Mutating a minibinder against shikimate kinase

The target is shikimate kinase from Gudongella, possibly a single domain of it: MKNIVLIGMSGVGKSVKGRFLAKNMGWRFLDTDKMISDEMGMTIEEIFEKYGEPYFREKEKEILRAAMSGENTVISTGGGIILDPENVKLMKEQGIVFFLHGSIDSIASNIESSSIARPLLAGDGELRDRIERLYRSREALYYSSCHMAIHLDGMTRSEFSRKIKDSYRKLLTC

The starting binder has this sequence: MRRKLSEEEKRELRKAFEAYQEAYVEAFLRVWKLAQKNPEDEDLRRLADGLGRAFIEAFEIKERALE

Computed backbone of the complex, before any changes:
């Protein structure tokens, strides 16, 4: 069956929700950022620092092609996957693309929760403003790159999985 | 009170919007990138913002019509 692709901001919970969805469907789960970091033996931050963003974007494109080549797979993508129109085309040809829409507050809360023990992510006001600016700059790219937007606020993981499966069936018959 | 679209009309709307969206995404990304490269150009910034907001509104209206 055609792959399910999750796009959206970092911190919206694509990987957590995607992994749960895949388990619920009996499908494979792949995370493109994890695939890149595993291949290179480095964190995404280290790759950006050492090789720069253009290098990361070429790796991202290569990894996406590998991830999309199979079937019956839920694929969580990096927040910048939609910056290359070839990525968008591939995802829409070989998968059904869902934009996971979360509020700025929700995204910021998730990032702050994961980083409470880390000084690098201190400075809540500046971090929150940075998250909002990034989201607003990309919002239309996410909407224009997906088949369907899923509004996550107030949604449990079970409700998310049901919504995706119902929507996926409808989109396949189009 | 507005009647819901028939299933055939929904399929037609979805197909038409998908064609529009396909053409839109590459064109918009080019404008968006120009605005990123020229952050001091207020007209490019406002153009990218305007195109983006219009698409989001159209997308949300399309989703409601398909309910």
């Amino acid at each position: 069956m055609k792959n399910i692709v999750l796009i959206g901001m970092s911190g919206v919970g694509k990987s957590v929700k995607g992994r749960f969805l895949a388990k619920n469907m009996g499908w494979r789960f792949l995370d493109t950022d994890k695939m890149i970091s595993d291949e290179m033996g480095m964190t995404i931050e280290e790759i950006f620092e050492k090789y720069g963003e253009p290098y990361f974007r070429e790796k991202e494109k290569e990894i996406l092609r590998a991830a999309m080549s199979g079937e019956n797979t839920v694929i969580s993508t990096g927040g910048g996957i939609i910056l290359d129109p070839e990525n968008v085309k591939l995802m829409k040809e070989q998968g059904i693309v869902f934009f996971l829409h979360g509020s700025i507050d929700s995204i910021a809360s998730n990032i702050e929760s994961s980083s409470i023990a880390r000084p690098l992510l201190a400075g809540d006001g500046e971090l929150r403003d940075r998250i909002e600016r990034l989201y607003r700059s990309r919002e239309a790219l996410y909407y224009s790159s997906c088949h369907m937007a899923i509004h996550l606020d107030g949604m449990t993981r079970s409700e998310f999985s049901r919504k995706i499966k119902d929507s996926y069936r409808k989109l396949l018959t189009c | 009170m507005r009647r819901k679209l028939s299933e055939e009309e929904k399929r037609e709307l979805r197909k038409a919007f998908e064609a529009y969206q396909e053409a839109y995404v590459e064109a918009f990304l080019r404008v968006w990138k120009l605005a990123q490269k020229n952050p001091e150009d207020e007209d490019l910034r406002r153009l990218a913002d305007g195109l983006g907001r219009a698409f989001i509104e159209a997308f949300e209206i399309k989703e409601r019509a398909l309910e």

All structures here are predicted, and every verdict on binding is computed from them rather than measured.

The first trial changes binder glutamate 18 to glutamine, and the call is that predicted binding is about flat. Glu18, in the binder's first helix, only grazes target His147. Gln18 brushes target Leu171 and Cys174 as well, but makes no firm contact, so the charge here seems to matter little. The starting design remains the parent, the best design so far and the one on which the next mutation is made.

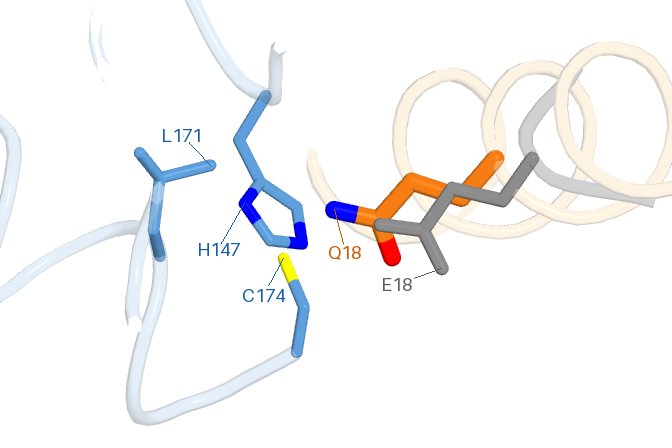
Glutamate 18 to glutamine, with the old side chain in gray, the new one in orange, and target His147, Leu171 and Cys174 in blue. Only one of the repeated predictions is pictured each time, with dashes for its possible hydrogen bonds; the text follows the consensus of the predictions, so the two can differ.

Changing glycine 52 to methionine together with phenylalanine 55 to leucine seems to hurt predicted binding badly. In the parent's second helix, Gly52 lies at the edge of contact with target Ala140, and Phe55 rests against target Tyr143 and Ser144. The variant cannot be placed reliably on the target, so its contacts are unknown. A long side chain may not fit where glycine sat, and leucine lacks the flat face of a ring, but this trial cannot separate the two effects. Neither mutation is kept.

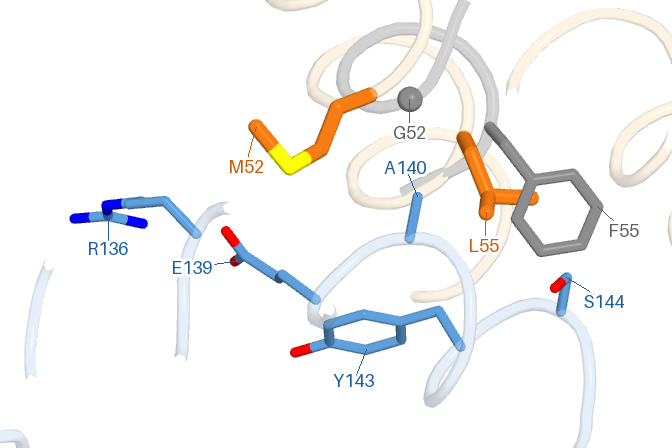
Glycine 52 to methionine and phenylalanine 55 to leucine, with target Glu139, Ala140, Tyr143 and Ser144.

The glutamine 21 to threonine variant, set against the parent, is predicted to be a weaker binder. From the first helix, Gln21 hydrogen bonds to the target backbone at Tyr143, Ser144 and Cys146. Thr21 still touches Ser144 but makes none of these bonds, probably because it is too short. Farther along the helix, binder Val25 and Leu29 lose contact with target Ser144 and Leu141 respectively, and binder Trp32 loses its bond to the backbone of target Ser137. Gln21 stays.

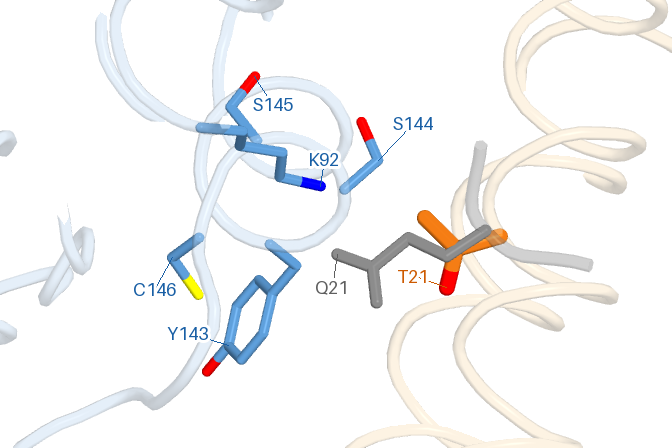
Glutamine 21 to threonine, with target Lys92, Tyr143, Ser144 and Cys146.

Bearing tyrosine 24 to phenylalanine and glutamate 63 to glutamine, the binder is expected to bind more strongly. In the first helix, either ring at position 24 lies against target Ser144. In the second, Glu63 only skims target Met148, whereas Gln63 settles against Met148 and Ala149 and hydrogen bonds to the Ala149 backbone. An amide can donate a hydrogen bond to a strand's backbone as a carboxylate cannot, which may explain the gain, although neither mutation is tested alone. Both enter the new parent.

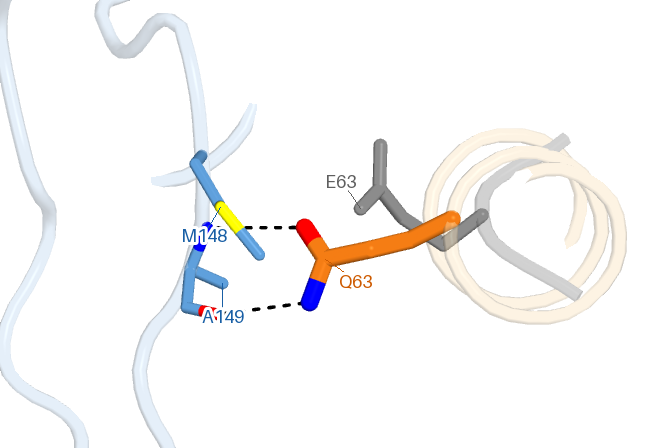
Glutamate 63 to glutamine, with target Met148 and Ala149.

Relative to this parent, the phenylalanine 55 to histidine variant is predicted to bind about the same. His55 keeps the contacts with target Tyr143 and Ser144 and adds a hydrogen bond to the Tyr143 backbone, while binder Gln21 gains one to target Lys92. The new bonds may only repay the cost of taking polar groups out of water. The parent keeps Phe55.

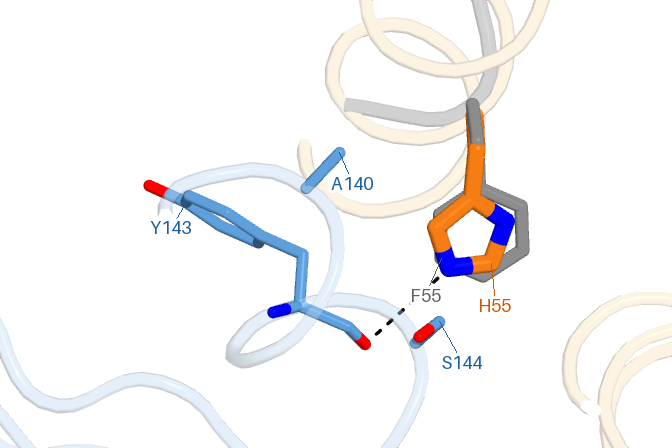
Phenylalanine 55 to histidine, with target Ala140, Tyr143 and Ser144.

For leucine 29 to phenylalanine, the call is that computed binding is up. Leu29, in the first helix, touches target Pro85 and Leu141; Phe29 keeps Pro85 and trades Leu141 for Leu83. A broad nonpolar ring plausibly suits this hydrophobic patch, though an exchange of neighbors does not by itself explain the gain. Phe29 is carried forward.

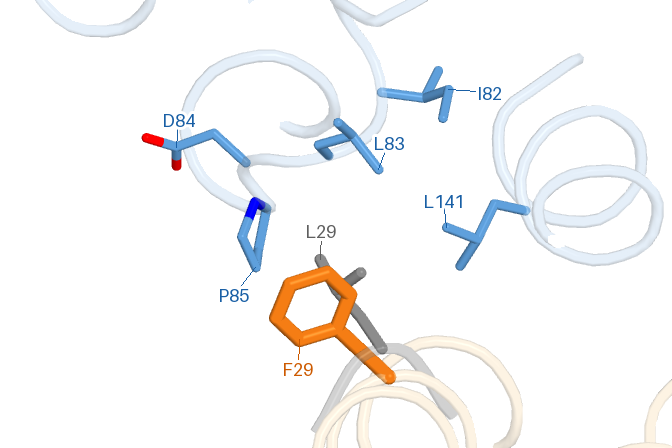
Leucine 29 to phenylalanine, with target Leu83, Pro85 and Leu141.

Pairing glutamine 21 to tyrosine with phenylalanine 28 to leucine appears to hurt modelled binding. Tyr21 hydrogen bonds to target Lys92 and the Ser144 backbone, but gives up glutamine's bond to the Cys146 backbone. Two turns along the helix, Phe28 covers target Ala140 and Leu141, while the smaller Leu28 reaches only Ala140. Binder Arg14, Phe24 and Phe29 also lose their respective contacts with target Cys174, Ser144 and Leu83. A new salt bridge from binder Glu67 to target Lys163 apparently does not compensate. Either mutation could be responsible, and both are dropped.

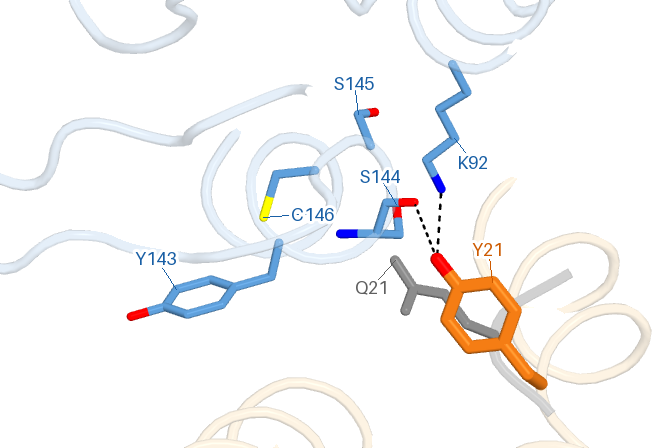
Glutamine 21 to tyrosine, with target Lys92, Ser144 and Cys146.

The variant with arginine 14 to glutamine and glutamine 63 to asparagine is, by prediction, a weaker binder than the parent. Position 14, early in the first helix, touches target Cys174 with either side chain. Asn63, one methylene shorter than glutamine, loses the hold on target Met148 and Ala149, backbone bond included, and binder Glu60 no longer lies snugly against target Tyr143. The contacts point to lost reach at position 63, but a cost from removing the arginine cannot be excluded. The parent is unchanged.

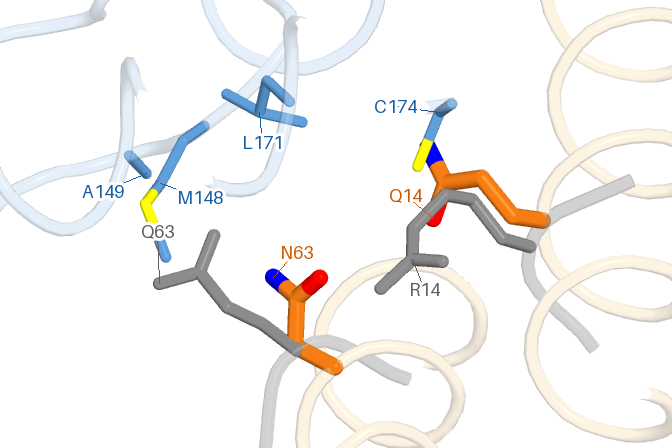
Arginine 14 to glutamine and glutamine 63 to asparagine, with target Met148, Ala149, Leu171 and Cys174.

With phenylalanine 29 changed to tryptophan, the binder is expected to bind with roughly unchanged strength. Trp29 stays against target Pro85 but lets go of Leu83. The site seems to accept a larger ring without rewarding it, and the Leu83 contact looks dispensable. Phe29 is retained.

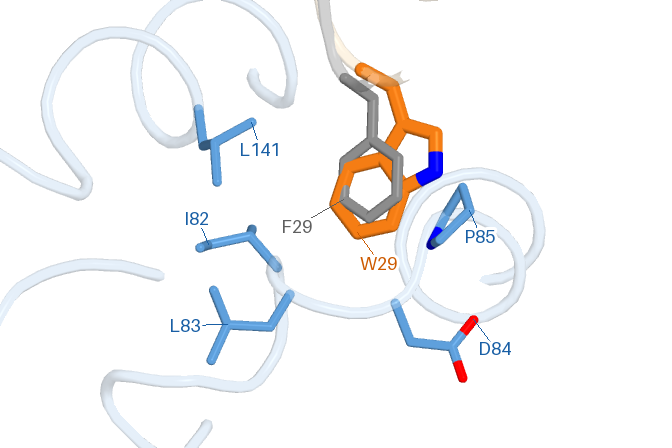
Phenylalanine 29 to tryptophan, with target Leu83, Pro85 and Leu141.

Relative to the parent, a design with phenylalanine 59 to serine and glutamate 67 to leucine is predicted to bind far worse. Phe59, in the second helix, nestles among target Tyr143, Cys146, Met148 and Ala149. The small, polar Ser59 scarcely reaches Tyr143, presumably leaving this largely nonpolar site unfilled. At the binder's tail, Glu67 has only a glancing contact with target Lys170, and Leu67 has no lasting one. Loss of the ring is thus the likelier cause, though it is not isolated. Both mutations are discarded.

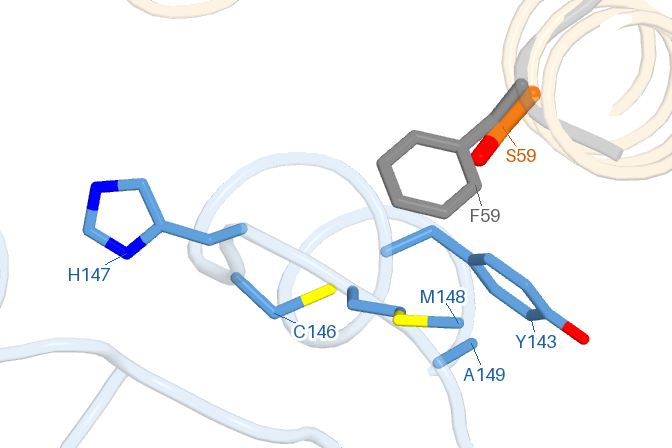
Phenylalanine 59 to serine, with target Tyr143, Cys146, Met148 and Ala149.

The call for valine 25 to glutamine is that predicted binding goes up. Both side chains sit against target Ser144 from the first helix, so the direct contact does not explain the result. One turn away, however, binder Gln21 regains a hydrogen bond to the backbone of target Tyr143, present at the start but absent in the parent. Glutamine favors a helix more than the beta-branched valine does, and may help position its neighbor. Gln25 joins the parent.

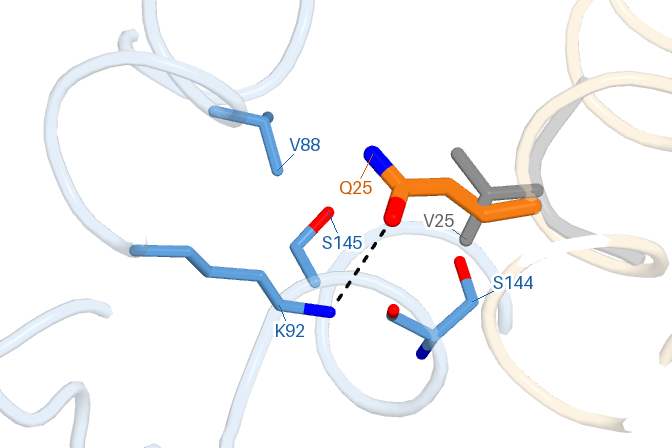
Valine 25 to glutamine, with target Val88, Lys92, Ser144 and Ser145.

Changing phenylalanine 29 to isoleucine along with glutamate 67 to glutamine seems to do little to computed binding. Ile29 touches target Pro85 and Leu141 instead of Leu83 and Pro85, and binder Lys33 gains a hydrogen bond to the Leu83 backbone. Position 67 merely brushes target Lys163 before and after. Isoleucine has the same neighbors as the original leucine, yet this variant keeps pace with phenylalanine, so the contacts of position 29 do not account for its preferences. Neither mutation is adopted.

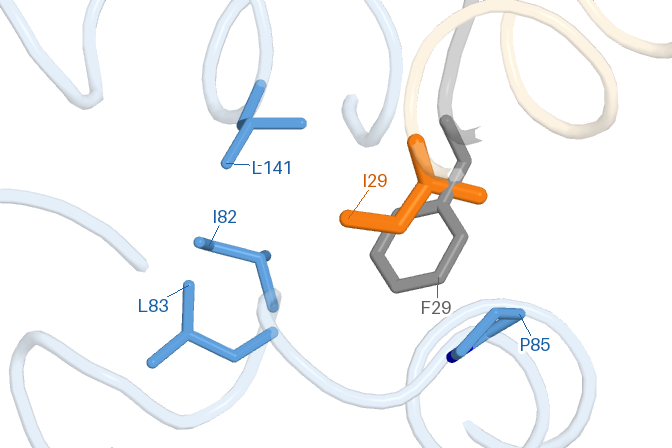
Phenylalanine 29 to isoleucine, with target Ile82, Leu83, Pro85 and Leu141.

Set against the parent, the variant with arginine 14 to methionine and phenylalanine 59 to isoleucine is modelled as a much weaker binder. Met14 keeps the contact with target Cys174 and adds Leu171. Ile59 only grazes target Tyr143, where Phe59 lies firmly against Tyr143, Cys146 and Met148. The mutations are again paired, but both trials that remove this ring fare very poorly, suggesting that the site needs its size and shape as well as its hydrophobicity. The parent stands.

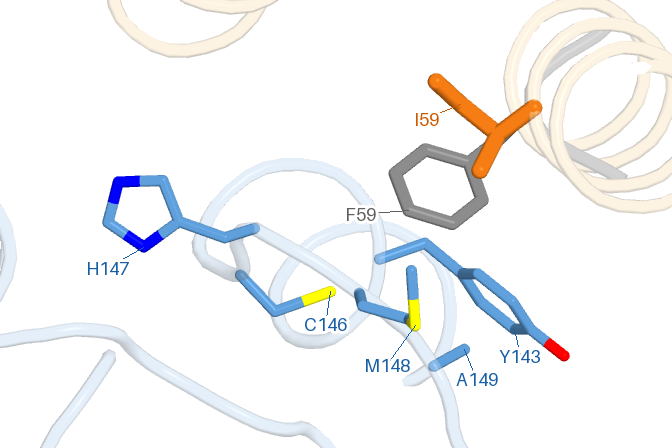
Phenylalanine 59 to isoleucine, with target Tyr143, Cys146 and Met148.

Bearing isoleucine 56 to valine, the binder is predicted to hold the target about as strongly as before. From the second helix, Val56 meets target Glu139, Ala140 and Tyr143 just as Ile56 does, so the extra carbon of isoleucine appears to contribute little. The parent keeps Ile56.

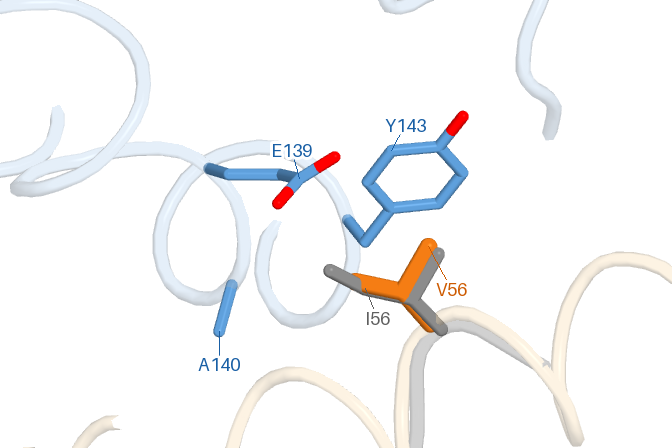
Isoleucine 56 to valine, with target Glu139, Ala140 and Tyr143.

Relative to the parent, phenylalanine 55 to leucine on its own is expected to bind worse. Leu55 still touches target Tyr143 and Ser144, and binder Phe59 and Gln63 even gain packing against target Ala149, so no lost contact explains the decline. Since histidine is tolerated here, a flat aromatic ring probably fits this surface better than a branched chain. The penalty is smaller than when glycine 52 to methionine comes with it, hinting that Met52 does harm of its own, although the parents differ. Phe55 stays.

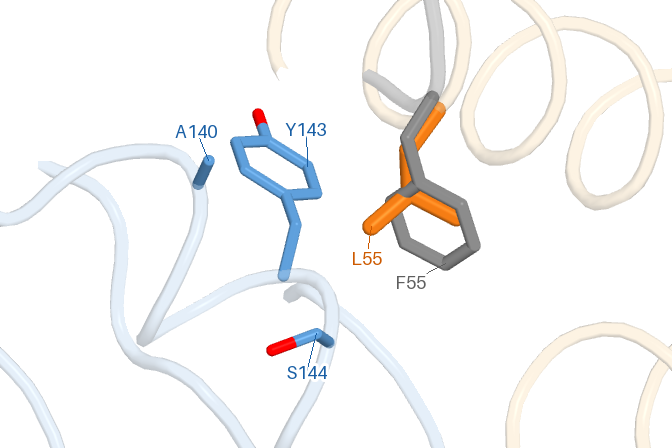
Phenylalanine 55 to leucine, with target Ala140, Tyr143 and Ser144.

The best design overall carries tyrosine 24 to phenylalanine, valine 25 to glutamine, leucine 29 to phenylalanine and glutamate 63 to glutamine. It is predicted to bind far better than the starting design, with a confidently modelled interface. Its sequence is: MRRKLSEEEKRELRKAFEAYQEAFQEAFFRVWKLAQKNPEDEDLRRLADGLGRAFIEAFEIKQRALE

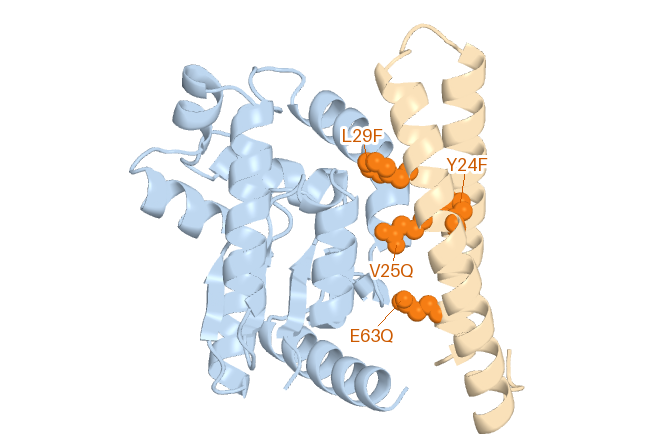
The whole final complex, with the target in pale blue, the binder in pale orange, and side chains that differ from the start as orange spheres.

Against this target, the predictions favor a binder that combines aromatic packing with hydrogen bonds to exposed backbone. On the binder's second helix, they favor phenylalanine at 59 against target Tyr143, Cys146 and Met148, an aromatic ring at 55 over Tyr143 and Ser144, and glutamine at 63 to reach the Ala149 backbone. Isoleucine or valine serves at 56. On the first helix, they favor glutamine at 21 for the target backbone at Tyr143, Ser144 and Cys146, with glutamine nearby at 25 and phenylalanine acceptable at 24. Position 29 suits a bulky nonpolar side chain against target Pro85, with phenylalanine preferred to leucine and tryptophan or isoleucine apparently comparable to it.

Binder Phe28 and Trp32 cover the hydrophobic surface around target Leu141, and binder Glu60 hydrogen bonds to target Tyr143 and His151, though none of these is tested alone. Binder positions 18 and 67 appear to matter little. The predictions disfavor threonine at 21 and leucine at 55 and, on the less certain evidence of paired mutations, serine or isoleucine at 59, asparagine at 63, tyrosine at 21, leucine at 28 and methionine at 52.